# A helical minibinder for a bacterial antibiotic biosynthesis monooxygenase

The starting design is a 75-residue minibinder that rests its second and third helices against a patch of loops and helical turns on its target, a bacterial antibiotic biosynthesis monooxygenase.

Target sequence: MAAKTPTIARIWRGRTLPENADAYERYNYEAGIKPLIDKALGVQTFREDTPTYAEFMTISYWENVEAMAAFTGGDPKSIHHLDRDKEFLIELPAGVQVLSIRSSHGTLGPQEGGEGRDA

Starting design: SFEEEVIAIVEEAENLEEHEAALQELKALIREAIRAIEHGSPEERREGMRRFNIAAAQARIARRLIREAKEAENQ

Modelled complex:
């Protein structure tokens, strides 16, 4: 019996005006991140603030491309934009990066054999 | 002038669809300004910041008008 091991990372990036960043972060968590938490092996979200934009990045981790495609509804690189992304984002990204994980080290990534039987 | 043209984008929009189109046009101007700020000469960065401030202010107005139009449709 082995825990699932991530082999794929999916990377999404988007930018808002600085004044919209807090509202977008809350919206994105409820509408986009929560569904990912239940499906991906791991999810990390990032934010960088600058004087002219806030940039957000989401990395989700998946066992394989099939598992990820099942969540995305087919094309693993396509983005299913959230209802209000047109309102918040300076530009709707055309797609995401889908990367093969070549190595993993440390405690910051998805953990193998972690907490409880639900992990 | 740039400021007059940008203000006109918002002022000429009369319904939800036009407000949404205005916002998208303003976002394109914002993206151009950000590129100039990040990659331009000192003069281009100064003009980029000026244009950013103008376009961002109008985008704030456009976003408010979009929300108001959506609320009116729900009444």
């Amino acid at each position: 019996m082995a825990a699932k091991t991530p082999t794929i990372a999916r990377i999404w990036r988007g930018r808002t005006l600085p004044e919209n960043a807090d509202a977008y972060e809350r919206y994105n968590y409820e509408a986009g991140i929560k569904p990912l938490i239940d499906k991906a092996l791991g999810v990390q979200t990032f934010r960088e603030d600058t004087p002219t934009y806030a940039e957000f990045m989401t990395i989700s981790y998946w066992e394989n491309v099939e598992a990820m495609a099942a969540f995305t509804g087919g094309d693993p690189k396509s983005i299913h934009h959230l209802d209000r992304d047109k309102e918040f984002l300076i530009e709707l990204p055309a797609g995401v990066q889908v990367l093969s994980i070549r190595s993993s080290h440390g405690t910051l990534g998805p953990q193998e054999g972690g907490e409880g039987r639900d992990a | 002038s740039f400021e007059e043209e940008v203000i006109a984008i918002v002022e000429e929009a009369e319904n939800l669809e036009e407000h949404e189109a205005a916002l998208q046009e303003l976002k394109a101007l914002i993206r151009e300004a950000i590129r100039a700020i990040e990659h331009g000469s000192p003069e281009e960065r100064r003009e980029g910041m000026r244009r950013f401030n103008i376009a961002a202010a109008q985008a704030r107005i456009a976003r408010r008008l979009i929300r108001e139009a959506k609320e009116a449709e729900n009444q």

All structures and binding outcomes described here are computed predictions, and none has been measured in an experiment.

The middle of the interface is largely nonpolar. Binder Ile30, Phe52 and Ala56 gather around target Leu17, while binder Ile34 meets target Tyr53 and binder Met49 meets target Thr52. Polar contacts surround this center. From helix 2, Lys27 and Arg31 reach the target segment between Lys86 and Glu91, and Glu38 hydrogen-bonds to target Tyr53. From helix 3, Arg60 pairs with target Glu19, and Arg63 and Arg67 pair with target Glu87.

Each candidate is made from, and compared with, the best design so far, called the template. The starting design is the first template.

## The polar rim

The first candidate, Arg60His + Arg63Ser, is predicted to impair binding severely. In the template, both helix 3 arginines form salt bridges, and Arg63 also hydrogen-bonds to target Asn20 and the backbone of target Glu87. The candidate has no reliable placement on the target. Histidine and serine are shorter and mostly uncharged, so they probably cannot sustain these interactions, although their separate effects are unknown.

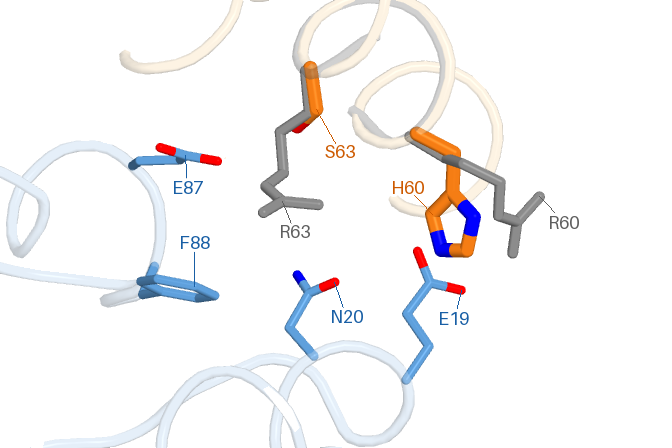
Arg60His + Arg63Ser laid onto the template's pose, with old side chains in gray, new ones in orange, and target Glu19, Asn20, Glu87 and Phe88 in blue. In every panel, a dashed line is a polar contact in that particular model; a bond that most other predictions lack is treated as absent in the text.

Lys27Ile + Arg63Tyr is predicted to be strongly deleterious. Binder Lys27 normally donates hydrogen bonds to the backbone of target Lys86 and Leu89 and lies against target Leu89 and Ile90. The replacements thus remove a positively charged donor from each contacting helix, and no dependable complex emerges. Either could be responsible.

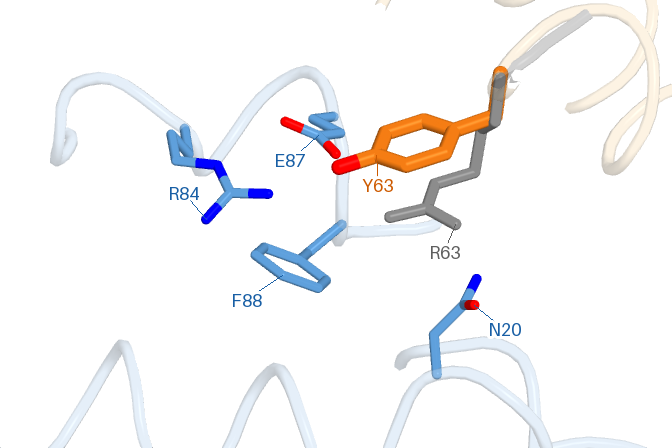
Arg63Tyr superimposed on the template's pose, near target Asn20, Arg84, Glu87 and Phe88.

For Glu38Gln + Arg60Gly, the prediction is a large impairment of binding, with the binder's position left uncertain. On helix 2, glutamine could in principle keep the hydrogen bond to target Tyr53. Glycine cannot replace the salt bridge to target Glu19, and its flexibility may destabilize helix 3. The pair does not reveal how the cost is divided.

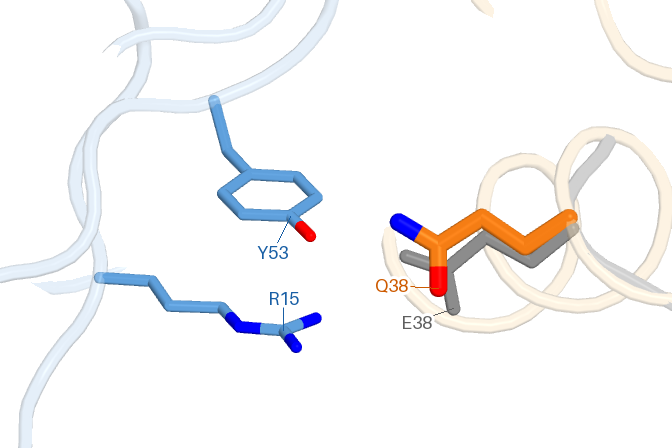
Glu38Gln placed in the template's pose beside target Arg15 and Tyr53.

Arg63His, made alone, is predicted to impair binding. The histidine still rests against target Glu87, but the salt bridge is gone, as are the hydrogen bonds to target Asn20 and the Glu87 backbone. Removing a positive charge from the vicinity of target Arg84 apparently does not compensate. Arginine seems to suit this site because its long side chain delivers both a charge and a fan of hydrogen-bond donors.

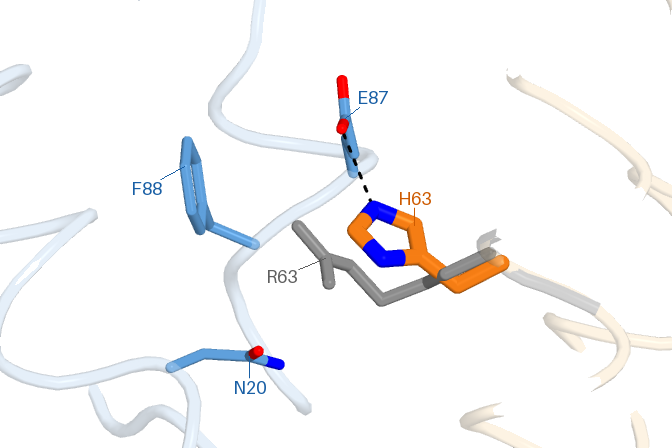
Arg63His with target Asn20, Glu87 and Phe88.

The candidate Glu38Val + Arg63Pro is predicted to be highly deleterious, and it yields no trustworthy bound structure. Valine has no polar group to offer target Tyr53. Proline gives up the arginine's bonds to target Asn20 and Glu87 and, lacking a backbone amide hydrogen, is also likely to distort helix 3.

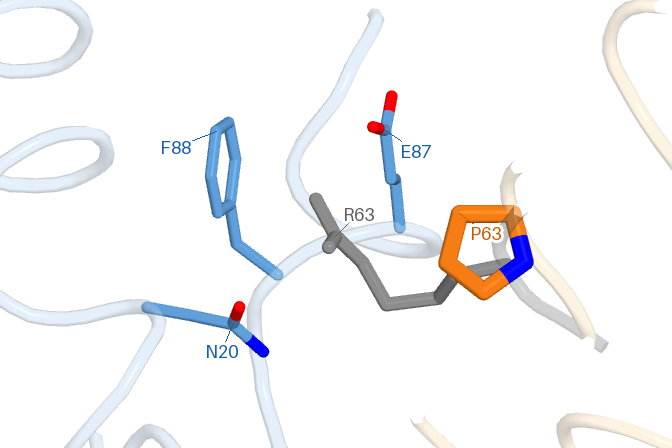
Arg63Pro overlaid on the template's pose, facing target Asn20, Glu87 and Phe88.

## Helix 2 and the neighboring arginines

By itself, Lys27Ile is predicted to impair binding greatly. Isoleucine cannot make the lysine's hydrogen bonds to the backbone of target Lys86 and Leu89, but lost polarity need not be the cause. It also branches at the β-carbon, close to the helix backbone, and this shape may fit poorly against target Leu89 and Ile90. The modelled complex is too uncertain to confirm that inference.

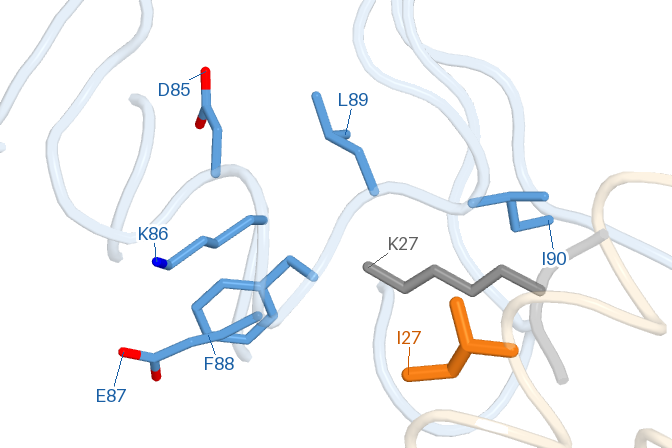
Lys27Ile beside the target segment from Asp85 to Ile90.

Ile34Gln, further along helix 2, is predicted to be strongly deleterious. The template's isoleucine supplies a nonpolar surface for the aromatic side chain of target Tyr53. With glutamine, the binder finds no well-defined position, which suggests that a flexible, polar side chain is a poor substitute.

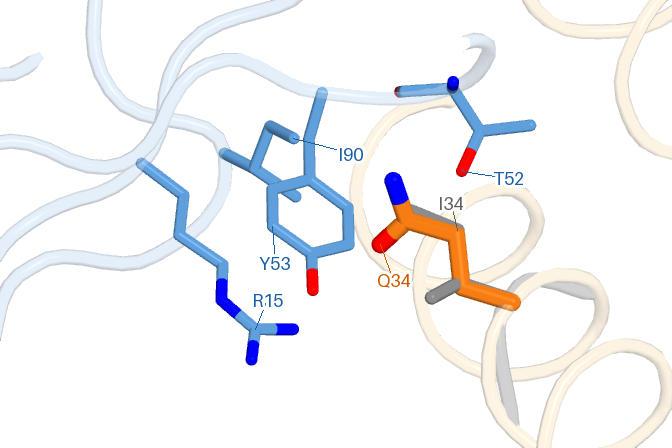
Ile34Gln laid onto the template's pose among target Arg15, Thr52, Tyr53 and Ile90.

Binding is predicted to be severely impaired by Ile37Leu + Arg63Val. Ile37, on binder helix 2, only grazes target Thr52, whereas Arg63 is closely engaged with target Asn20 and Glu87. A short, nonpolar valine cannot reproduce those polar bonds. Their loss is a plausible cause, but the candidate cannot be placed reliably and the leucine is not tested alone.

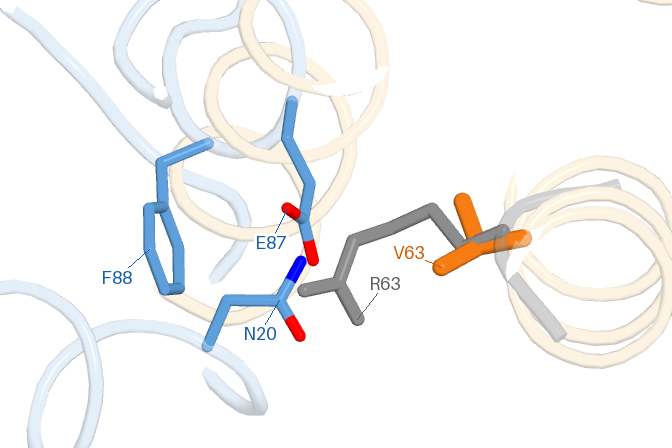
Arg63Val set into the template's pose near target Asn20, Glu87 and Phe88.

Ile30Leu + Arg67Lys is predicted to be highly deleterious. In the template, binder Ile30 touches target Leu17 and Ile90, and binder Arg67 forms a salt bridge with target Glu87. Both replacements preserve chemical class, yet no convincing complex results. Side-chain shape or reach may therefore matter at one or both positions.

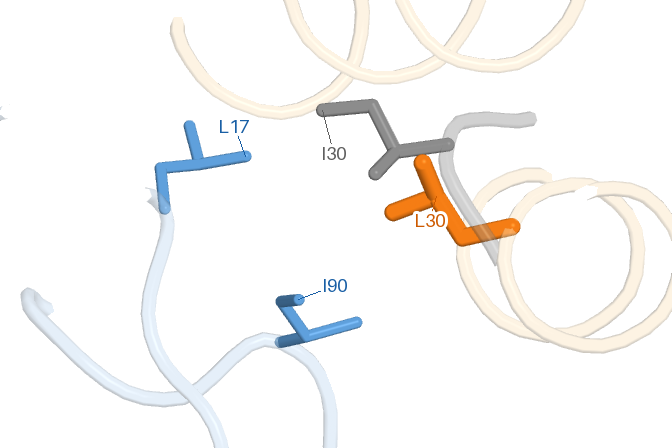
Ile30Leu with target Leu17 and Ile90.

The replacement Ile34Thr is predicted to impair binding greatly, leaving the bound arrangement unresolved. Threonine keeps the β-branch of isoleucine but is smaller and carries a hydroxyl group. Taken with the glutamine result, this suggests that target Tyr53 needs a sizeable nonpolar partner and that branching alone is insufficient.

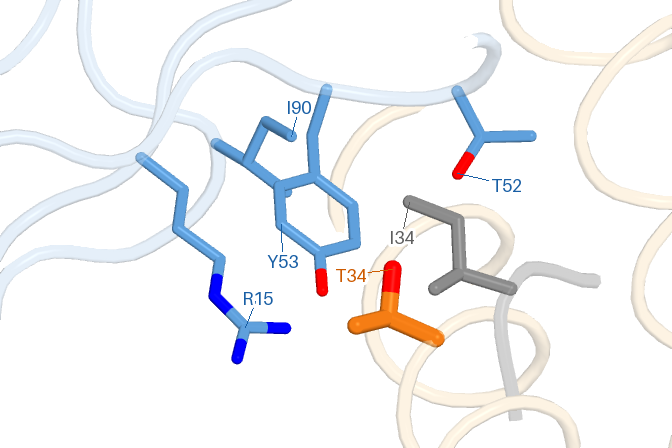
Ile34Thr with target Arg15, Thr52, Tyr53 and Ile90.

Ala59Tyr + Arg67Tyr, both on helix 3, is predicted to be deleterious. Binder Ala59 has no persistent contact, while Tyr59 reaches target Leu17 and hydrogen-bonds to the backbone of target Glu87 and Phe88. Binder Tyr67, however, loses the salt bridge to target Glu87 and finds no steady partner. Packing also disappears between binder Arg31, Met49 and Ala56 and target Ile90, Thr52 and Leu17, respectively. These losses appear to outweigh the gains, so a new contact must be judged together with the rest of the interface.

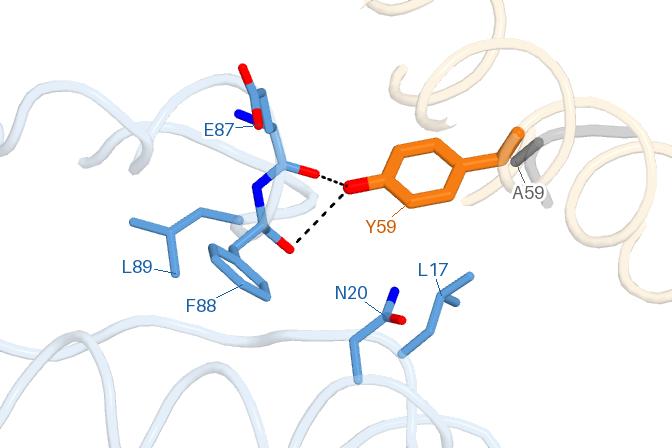
Ala59Tyr with target Leu17, Asn20, Glu87, Phe88 and Leu89.

A strongly deleterious effect is predicted for Lys27Glu + Arg31Gln, on helix 2. In the template, Arg31 hydrogen-bonds to the backbone of target Ile90 and forms a salt bridge with target Glu91. Glutamine cannot keep that charge pair, and glutamate at position 27 would present an acceptor to backbone carbonyls that the lysine serves as a donor. Both changes may contribute to the lack of a credible bound structure.

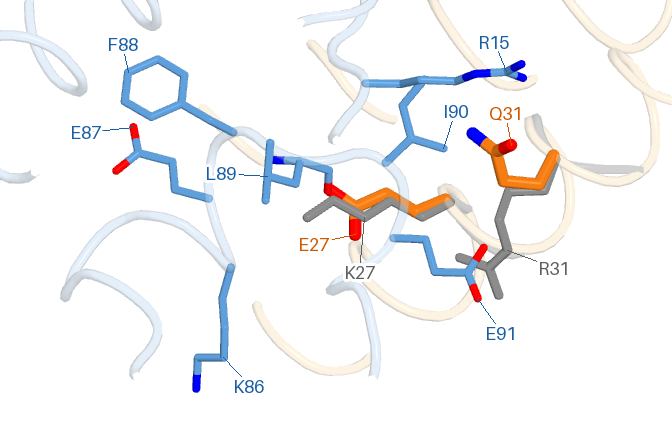
Lys27Glu + Arg31Gln superimposed on the template's pose, with target Arg15 and Lys86 through Glu91.

## Helix 3 around target Leu17 and Glu19

Phe52His is predicted to impair binding. The binder's phenylalanine lies against both target Leu17 and target Thr52. Histidine stays against the threonine and adds a hydrogen bond to its backbone, but loses the leucine. Elsewhere, binder Lys27 loses its packing with target Leu89, and binder Arg63 sits less closely against target Glu87 and Arg84. The new hydrogen bond seems a poor exchange for nonpolar coverage.

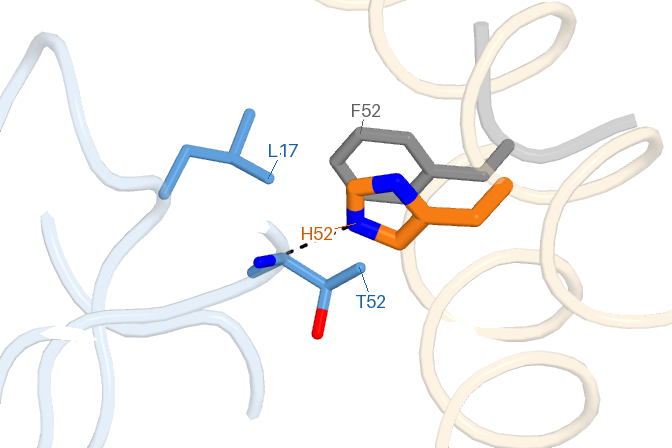
Binder Phe52His with target Leu17 and Thr52.

One helical turn away, Ala56Glu is predicted to be severely deleterious. The alanine's methyl group fits against target Leu17, whereas the candidate has no settled position. Glutamate probably crowds the leucine and puts a charge on a nonpolar surface, and it may also be repelled by target Glu19.

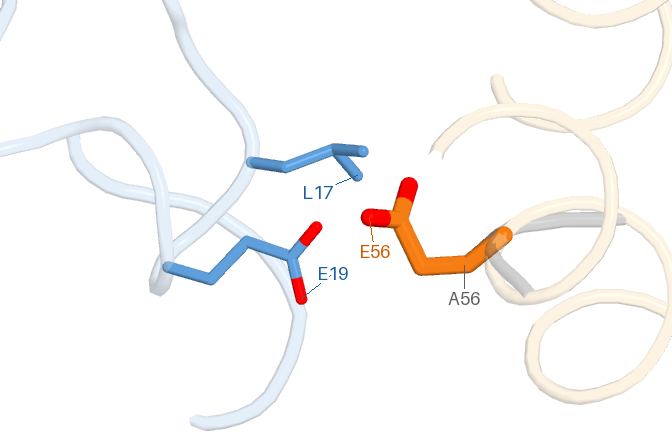
Ala56Glu overlaid on the template's pose beside target Leu17 and Glu19.

Phe52Ile is predicted to cause a large impairment of binding, and its contacts cannot be assigned with confidence. Isoleucine is nonpolar, but probably cannot span target Leu17 and Thr52 as the phenyl ring does. Since histidine is less damaging here, a flat ring may matter in addition to hydrophobicity.

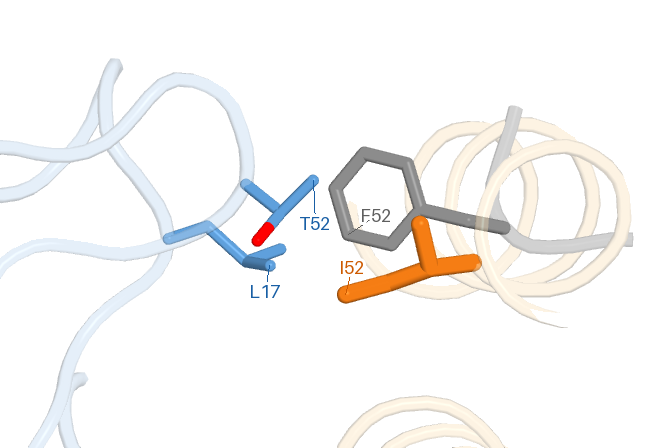
Binder Phe52Ile with target Leu17 and Thr52.

The candidate Arg60Trp is predicted to be highly deleterious. A bulky, neutral ring replaces the flexible cation that pairs with target Glu19, and the binder no longer docks in a dependable way. Every candidate lacking Arg60 fares very poorly, which points to the salt bridge, though tryptophan's size may add to the cost.

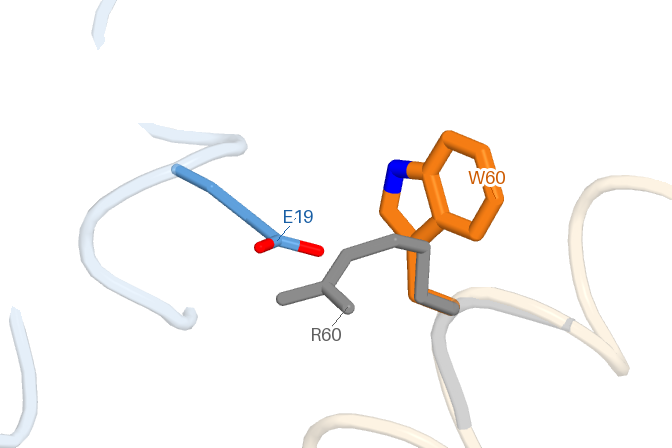
Arg60Trp placed in the template's pose opposite target Glu19.

## The target segment from Lys86 to Ile90

Lys27Leu is predicted to improve binding. The leucine gives up the lysine's backbone hydrogen bonds and only brushes target Lys86, Leu89 and Ile90. Nearby on helix 2, however, binder Leu23 now rests against target Glu87, and binder Gln24 hydrogen-bonds to the backbone of target Lys86. Packing is lost between binder Ala56 and target Leu17 and between binder Arg63 and target Glu87.

These mixed changes do not fully explain the gain, but they show that the lysine's hydrogen bonds are dispensable in the model. Leucine branches farther from the backbone than isoleucine and is more favorable in a helix, so it may let helix 2 settle against the target. This candidate becomes the template.

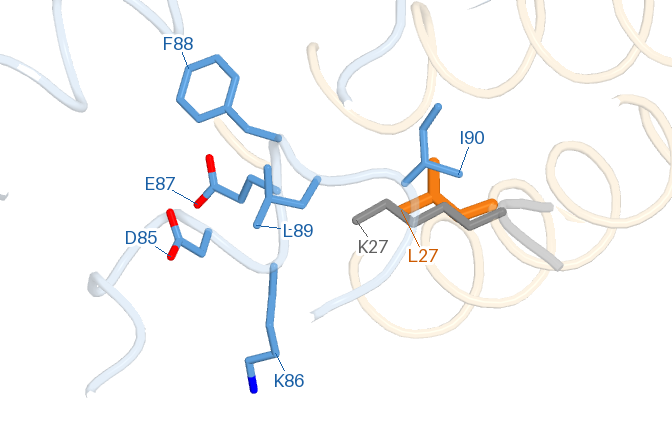
Lys27Leu beside the target segment from Asp85 to Ile90.

On the new template, Leu27Tyr + Lys70Glu is predicted to be beneficial. Where leucine makes only glancing contact, tyrosine lies against target Glu87, Leu89 and Ile90 and hydrogen-bonds to the Glu87 backbone. Binder Ala56 regains target Leu17, while binder Met49 loses target Thr52. On helix 3, Lys70 forms a salt bridge with target Glu87 in the template, and glutamate instead puts like charges close together.

The tyrosine, combining a broad ring with a hydrogen-bond donor, is chemically the likelier source of the gain, but neither replacement is tested alone and neither can be given the credit. Both are carried forward in the template.

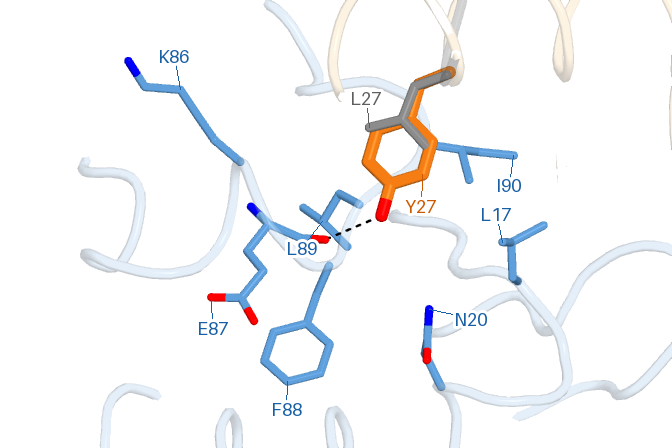
Leu27Tyr with target Leu17, Asn20 and Lys86 through Ile90.

Leu23Met, on helix 2, is predicted to impair binding. The leucine sits against target Glu87, which methionine only skims. Binder Ile30 gains contact with target Ile90, but binder Arg63 loses its hydrogen bond to the backbone of target Glu87. The more flexible methionine may support this edge of the interface less well, and the template keeps its leucine.

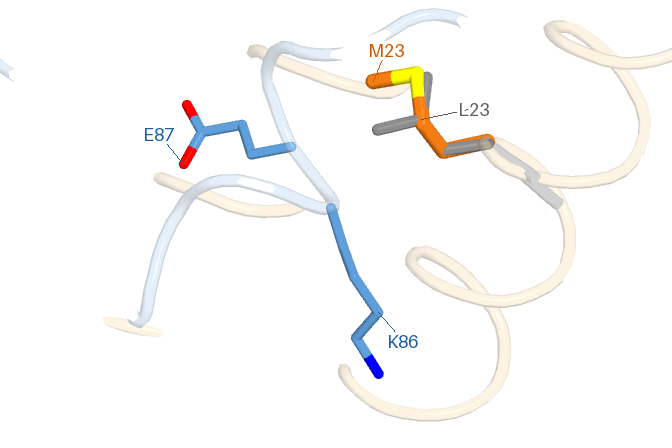
Leu23Met with target Lys86 and Glu87.

## The interface as a whole

The best design comes from the Leu27Tyr + Lys70Glu candidate and differs from the start by Lys27Tyr + Lys70Glu. It is predicted to bind far better than the starting design, and its interface is modelled with confidence.

Final design: SFEEEVIAIVEEAENLEEHEAALQELYALIREAIRAIEHGSPEERREGMRRFNIAAAQARIARRLIREAEEAENQ

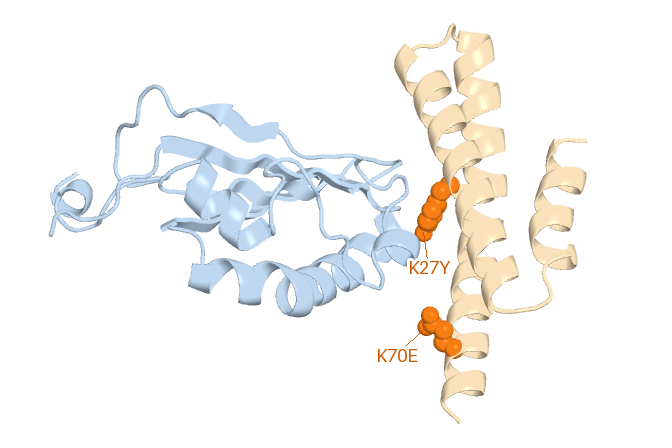
The final complex, with the target in pale blue, the binder in pale orange, and the side chains changed by Lys27Tyr + Lys70Glu as orange spheres.

The predictions favor a closely fitted nonpolar center. Binder Ile30, Phe52 and Ala56 cover target Leu17, and binder Ile34 meets target Thr52 and Tyr53. Among the side chains tried, binder position 52 does best with a nonpolar aromatic ring, position 56 with a small residue, and position 34 with a sizeable hydrophobic one.

At the rim, they favor long, positive side chains opposite the target's glutamates: binder Arg60 for Glu19, Arg63 and Arg67 for Glu87, and Arg31 for Glu91. Single replacements support Arg60 and Arg63, whereas the evidence for Arg31 and Arg67 comes only from pairs. Binder Glu70 is accommodated near target Glu87, but is not shown to help.

Along target Lys86 to Ile90, the favored arrangement has a tyrosine at binder position 27 that both covers the segment and bonds to its backbone, supported by binder Leu23 and Gln24. The predictions argue against β-branched isoleucine at binder positions 27 and 52, methionine at 23, polar or charged replacements in the nonpolar center, and removal of the arginines at 60 and 63.